Scientist: What sort of surface does this minibinder cover? The target is a nuclear transport factor 2 family protein from Gammaproteobacteria, and the binder has 75 residues.

Target sequence: MEHTLIQAVIDAEQQLRSAMVCSNIETLHDLLADELIFINHLGHRVSKQEDIALHQSGLLSITSIALSGMQVHAYGDCGLVHVNADITANYQGAESNGCFAFSRVWLKKGQKVQVISAQSTPVVA

Starting binder sequence: SDAERSYLIWVIVAMIIMMRVRAEQLRKESEEEVIAAMEEIMEAYLDNVSNPANRQIVRDVYEEEKAKILKYLAQ

The two are predicted to dock like this:
């Protein structure tokens, strides 16, 4: 049985979504590369440490992530993902909703894949 | 609007997280150095906010968080 890179990336995307909603820090450490650079929707560069700190902080509770339009392409050991995410979050009792277009690069590292680059752009209604 | 409020929330949360991470990285430095780093972060995130009332909200949250961080570091 051949475990394709594309299927591994699709599975990892679901794990990432679940980890963010559940604030599963251990899973986030496993899915995010130490060298990760995430360019957030404000244009600021965010490290793995800073992204995990968001989830550890409890400042923002992500209550749901609905993924749509996912496209996954394999380029050597990299899987490129484009996907839209409708995110509902709560900040100190205030609801925050946003739709974001994500681009993520997953790199095969032995038997698993990790995000090495990500960028989000707000989708304006 | 809901869109403006949601955007502002993301600005505020991102700023707070960056302040906390940066302050911890500079834990052994002078208070003056920590404050300078946090000011730089606030100014960078204010660049994402044009509405004057919203800019004032960001500044108010910054001052509250700065005080918490400085108290934490003094322990």
């Amino acid at each position: 049985m051949e475990h394709t890179l594309i299927q591994a990336v699709i599975d990892a995307e679901q794990q990432l979504r679940s980890a963010m909603v559940c604030s599963n820090i251990e899973t986030l450490h496993d899915l995010l590369a130490d060298e990760l650079i995430f360019i957030n929707h404000l244009g600021h560069r965010v490290s793995k440490q800073e992204d995990i700190a968001l989830h550890q902080s409890g400042l923002l509770s992500i209550t749901s992530i609905a993924l749509s339009g996912m496209q996954v392409h394999a380029y050597g050991d990299c899987g490129l993902v484009h996907v839209n995410a409708d995110i509902t979050a709560n900040y100190q009792g205030a609801e925050s909703n946003g739709c974001f277009a994500f681009s993520r690069v997953w790199l095969k590292k032995g038997q698993k894949v990790q995000v090495i680059s990500a960028q989000s752009t707000p989708v304006v209604a | 609007s809901d869109a403006e409020r949601s955007y502002l929330i993301w600005v505020i949360v991102a700023m707070i997280i960056m302040m906390r991470v940066r302050a911890e990285q500079l834990r052994k430095e002078s208070e003056e150095e920590v404050i300078a780093a946090m000011e730089e972060i606030m100014e960078a995130y204010l660049d994402n906010v044009s509405n004057p009332a919203n800019r004032q909200i960001v500044r108010d949250v910054y001052e509250e968080e700065k005080a918490k961080i400085l108290k934490y570091l003094a322990q």

Colleague: It covers a patch of helix, strands and loops, where leucines and a tyrosine offer nonpolar surface among polar side chains and exposed backbone. The binder lays its first helix across the patch, and its second helix reaches one edge. All the structures and binding effects here come from computation, not measurement. Each mutant is compared with the parent sequence, meaning the best design up to that point.

Scientist: What does I17T do, in the binder's first helix?

Colleague: It is predicted to impair binding severely. I17 rests against the target's A53, L54 and L59, and with threonine the binder has no reliable placement. Threonine is shorter and carries a hydroxyl, so it probably fills this nonpolar spot poorly while burying a group that prefers water.

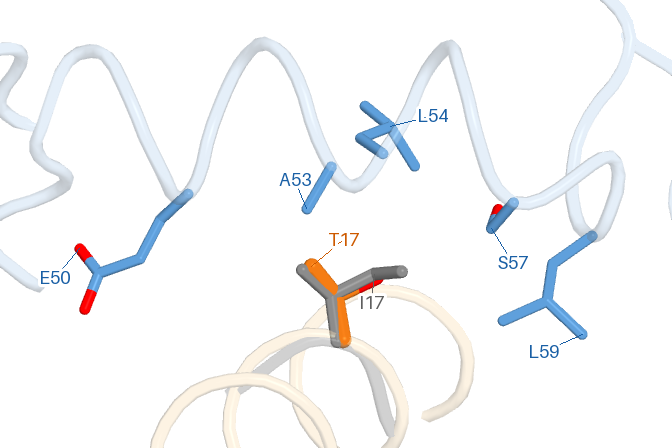
I17T is laid onto the parent's pose, with the old side chain gray, the new one orange, and target residues E50, A53, L54, S57 and L59 blue. The close-ups each come from a single predicted structure, whose polar contacts are dashed; the discussion ignores those that don't recur across predictions.

Scientist: And I9H, earlier in the same helix?

Colleague: Predicted affinity falls sharply. I9 lies against Y91 and S96 on the target's strands, whereas the mutant cannot be positioned with confidence. The rigid histidine ring may fit badly there, though that is only an inference.

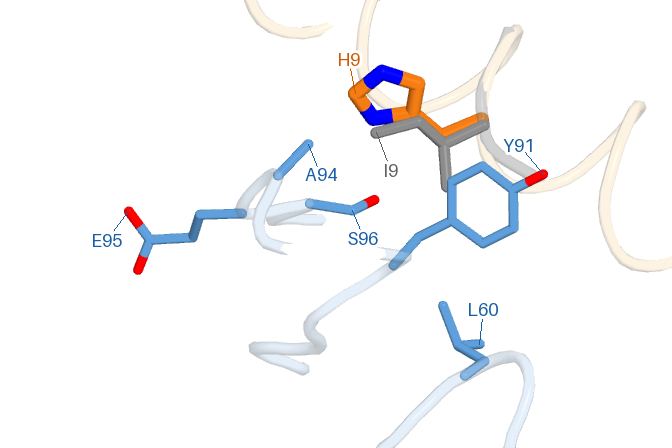
I9H is overlaid on the parent's pose near target residues Y91, A94 and S96.

Scientist: How does V11L fare?

Colleague: It underperforms in silico. V11 touches L42 in a target loop, and the leucine mutant has no dependable pose. Both side chains are hydrophobic, so the likely issue is shape: leucine reaches farther and branches at a different carbon.

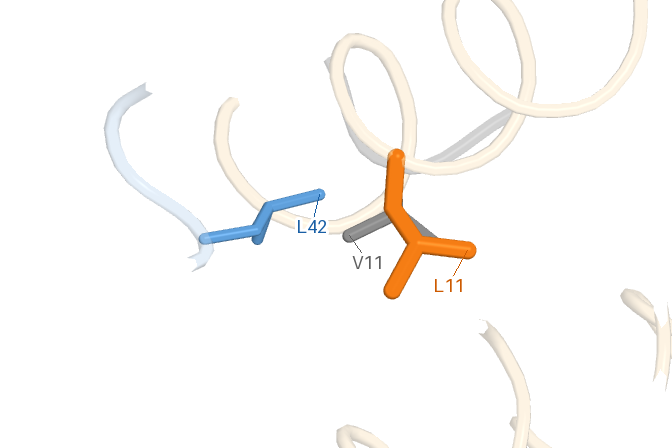
V11L is shown beside target residue L42.

Scientist: What about S6H, near the start of that helix?

Colleague: This mutant is predicted to bind more weakly. The binder's S6 sits against the target's S96 and hydrogen-bonds to the backbone of N97. With histidine the arrangement becomes uncertain, perhaps because a ring needs more room than such a close approach allows.

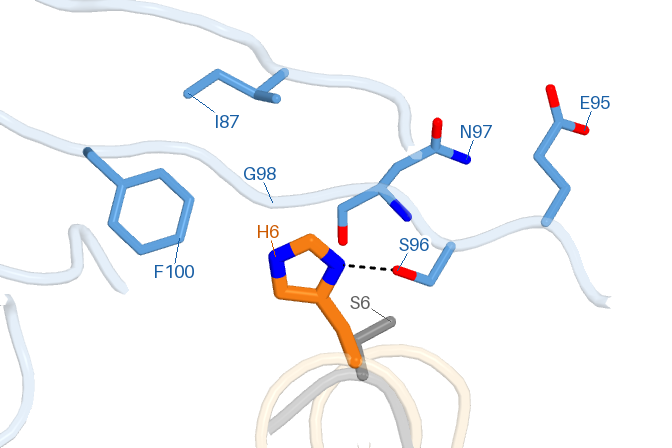
S6H appears with target residues including S96, N97 and F100.

Scientist: And S6N at the same position?

Colleague: Predicted affinity falls. Asparagine keeps serine's contact with target S96 and its bond to the N97 backbone, and adds a hydrogen bond to S96. Those contacts don't explain the loss, but an added hydrogen bond need not be a net gain, since its partners must first give up water.

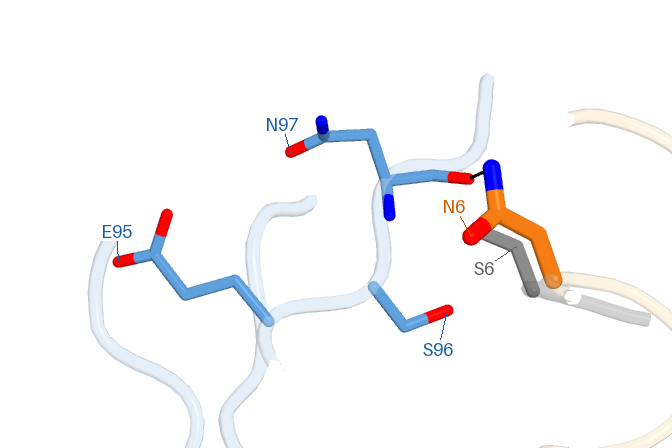
S6N is shown with target residues E95, S96 and N97.

Scientist: What happens next door, with R5K?

Colleague: Predicted binding is essentially unchanged, so the parent sequence stays. R5 hydrogen-bonds to the backbone of target E95, while lysine only grazes A94. That suggests the bond contributes little, at least when the positive charge is retained.

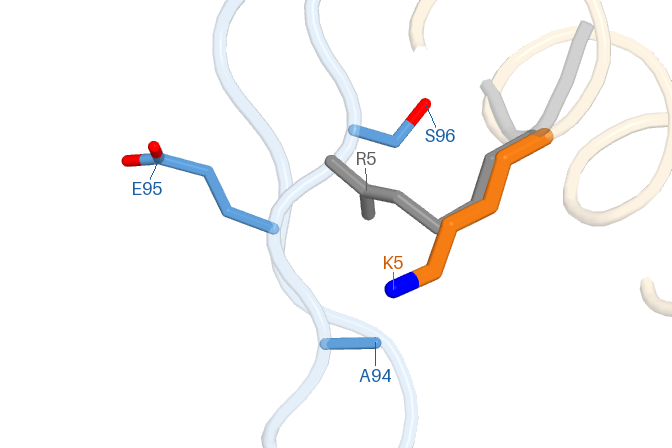
R5K is drawn beside target residues A94, E95 and S96.

Scientist: Over in the second helix, what does N48Y do?

Colleague: It underperforms badly in silico. N48 nestles against target L42 and hydrogen-bonds to that residue's backbone and to H44. No trustworthy pose emerges with tyrosine. A compact amide can donate and accept hydrogen bonds close to its own helix, a geometry that a long aromatic side chain probably cannot reproduce.

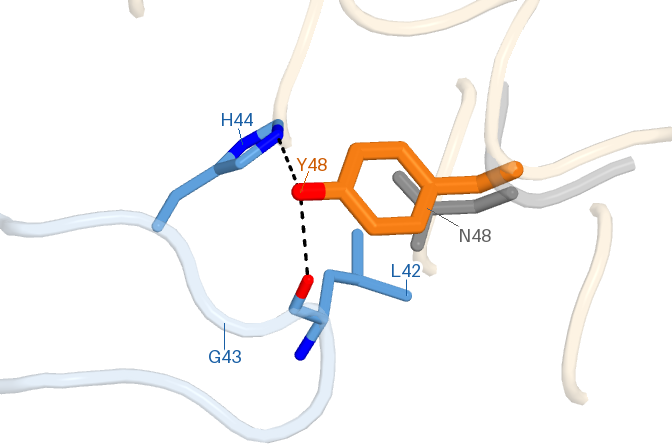
N48Y appears alongside target residues L42, G43 and H44.

Scientist: Back in the first helix, how does S6L compare?

Colleague: It is predicted to impair binding. Leucine contacts target S96, N97 and F100, but cannot make serine's hydrogen bond to the backbone. The surroundings shift too: binder Y7 gains target H41, and binder W10 and V13 gain L54. Meanwhile I9 loses its contact with target S96, W10 its hydrogen bond to S96, and R20 its contact with L59. Histidine, asparagine and leucine are all larger than serine, so size may be their shared problem.

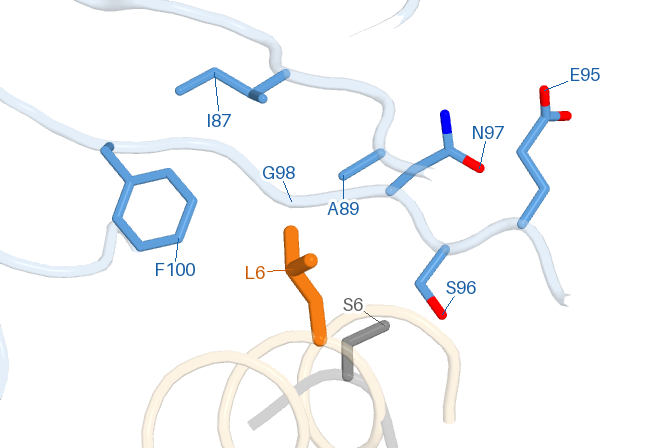
S6L is shown among target residues including I87, S96, N97 and F100.

Scientist: What is the result for Y45Q, in the second helix?

Colleague: The mutant is predicted to bind more weakly. Y45 leans on the target's L42 and H44, and glutamine leaves the binder's position unresolved. A flexible polar side chain is presumably a poor substitute for the broad face of a ring.

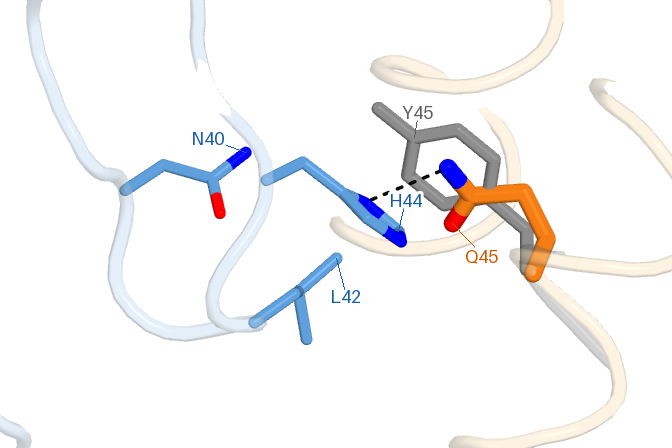
Y45Q is drawn with target residues N40, L42 and H44.

Scientist: And M18G, in the first helix?

Colleague: Predicted affinity falls steeply. M18 lies along target E50, and the glycine mutant has no convincing placement. Glycine removes the side chain and also tends to destabilize helices, so either effect could be responsible.

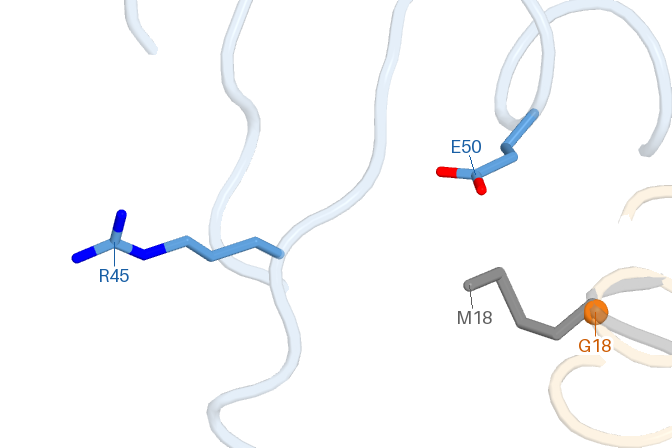
M18G is superimposed on the parent's pose beside target residues R45 and E50.

Scientist: What does Y7H do, near that helix's start?

Colleague: It is predicted to improve binding, and it joins the parent sequence. Y7 rests on target L42, whereas histidine only brushes it, and binder N48 loses its hydrogen bond to the L42 backbone. These changes don't account for the gain, though they suggest that tyrosine's contact is dispensable.

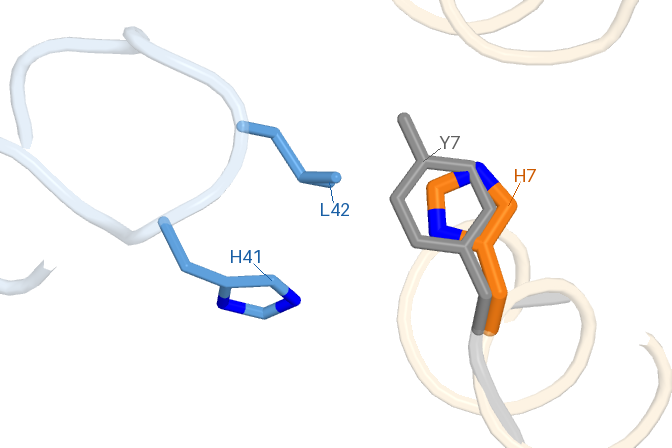
Y7H appears next to target residues H41 and L42.

Scientist: With H7 in place, what about D47G in the second helix?

Colleague: It outperforms in silico and is carried forward with Y7H. Neither aspartate nor glycine makes lasting contact with the target, but the neighbouring N48 regains its hydrogen bond to the backbone of target L42. The effect is probably indirect, perhaps through a small adjustment of the helix or the removal of a negative charge.

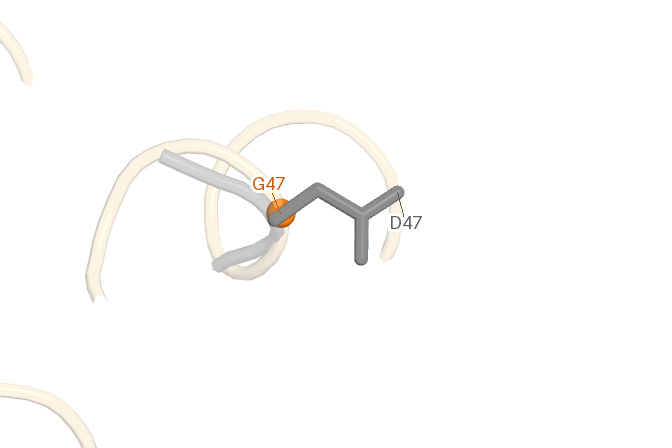
D47G is shown with no target residue close enough to be drawn.

Scientist: How does S6N behave in this new parent sequence?

Colleague: It is again predicted to bind more weakly. As before, asparagine preserves serine's contacts and adds a hydrogen bond to target S96. This time binder W10 loses its own bond to S96, while I12 and R20 part from target Y91 and L59, respectively. The larger residue may be accommodated at the expense of the rest of the helix.

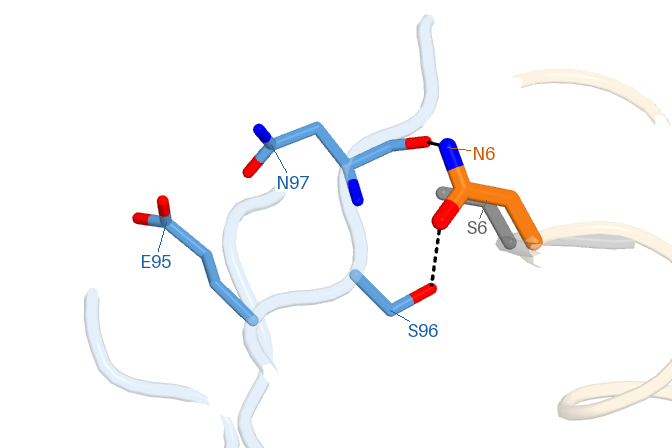
S6N is pictured near target residues E95, S96 and N97.

Scientist: And I17T in this background?

Colleague: It underperforms in silico by a wide margin once more. Isoleucine's fit against target A53, L54 and L59 gives way to an uncertain pose. The same result in both backgrounds strengthens the inference that this spot needs nonpolar bulk.

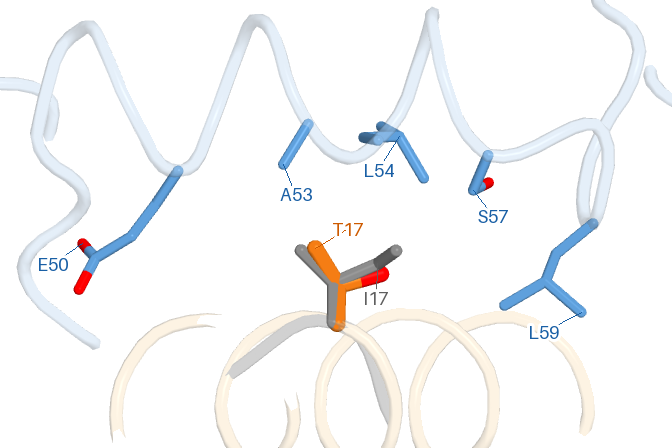
I17T is laid onto the parent's pose among target residues including A53, L54 and L59.

Scientist: What happens with A14Y, midway along the first helix?

Colleague: Predicted affinity rises greatly, and the mutation enters the parent sequence. Alanine scarcely reaches target L42, while tyrosine settles against N40, V46 and L54. Binder V13 also gains contact with L54, and M18 with V46. The ring seems to fill space that alanine leaves empty, spanning the target's strands and helix.

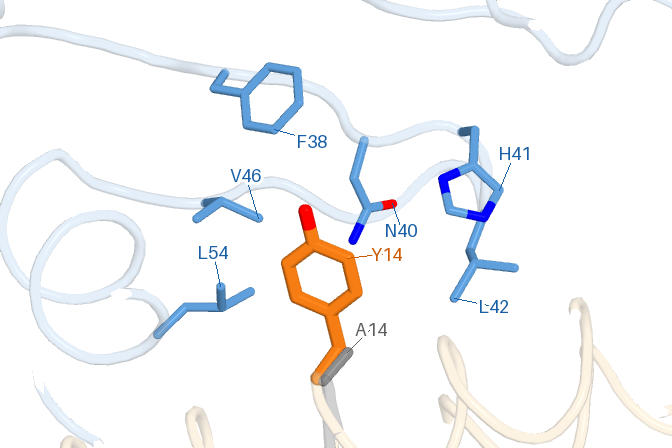
A14Y is shown with target residues F38, N40, H41, L42, V46 and L54.

Scientist: With Y14 present, what does I9N do?

Colleague: Predicted affinity holds about level, and I9 stays. Isoleucine here contacts target Y91, A94 and S96, and asparagine keeps only Y91. Binder R5 and W10 lose their hydrogen bonds to the E95 backbone and S96, and I12 loses Y91, so the contacts don't explain the even result. Asparagine may fit where histidine's ring cannot, or the newer parent may be more forgiving. Because both residue and background differ, those possibilities can't be separated.

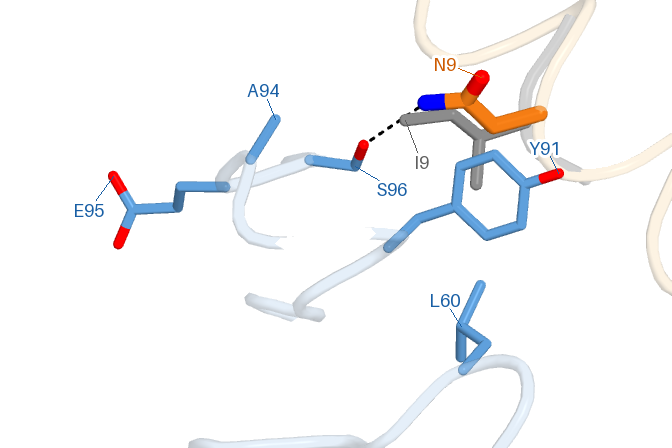
I9N is drawn near target residues including Y91, A94 and S96.

Scientist: And Q25E, toward the end of the first helix?

Colleague: It makes no appreciable difference to predicted binding and is not kept. In the parent sequence, Q25 hydrogen-bonds to target Q49, which glutamate merely skims. A bond at the rim may be worth little because water can readily replace it.

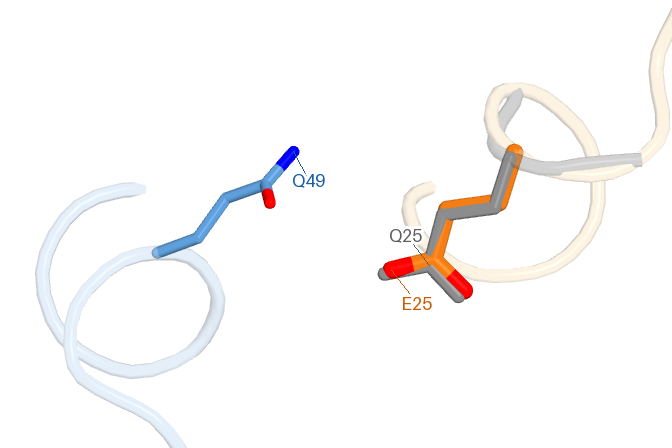
Q25E appears beside target residue Q49.

Scientist: Which design comes out best overall?

Colleague: The one carrying Y7H/A14Y/D47G, which is predicted to bind far more tightly than the start and has a confidently modelled interface.

Final binder sequence: SDAERSHLIWVIVYMIIMMRVRAEQLRKESEEEVIAAMEEIMEAYLGNVSNPANRQIVRDVYEEEKAKILKYLAQ

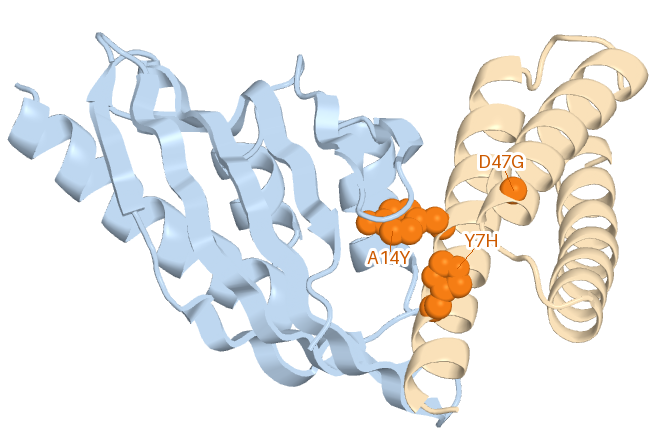
The whole final complex shows the target in pale blue and the binder in pale orange, with orange spheres marking Y7H/A14Y/D47G.

Scientist: So what does this target want from a binder?

Colleague: The predictions favor a first helix with a well-filled, largely nonpolar face. That means tyrosine at binder position 14 against target N40, V46 and L54, isoleucine at 17 against A53, L54 and L59, methionine at 18 against V46 and E50, and a compact valine at 11 against L42. Binder W10, I12, V13, I16 and V21 extend that face, though no mutation tests them. Position 6 favors a small serine that bonds to the target's N97 backbone. On the second helix, an aromatic ring at 45 and a short amide at 48 suit target L42 and H44.

They also favor histidine at 7 and glycine at 47, for less clear reasons, and tolerate lysine at 5, glutamate at 25 and, in the final background, asparagine at 9. The changes to avoid are larger residues at 6, histidine at 9, leucine at 11, threonine at 17, glycine at 18, glutamine at 45 and tyrosine at 48. Added bulk appears to help predicted binding where there is room to fill, and to hurt where a small side chain already fits.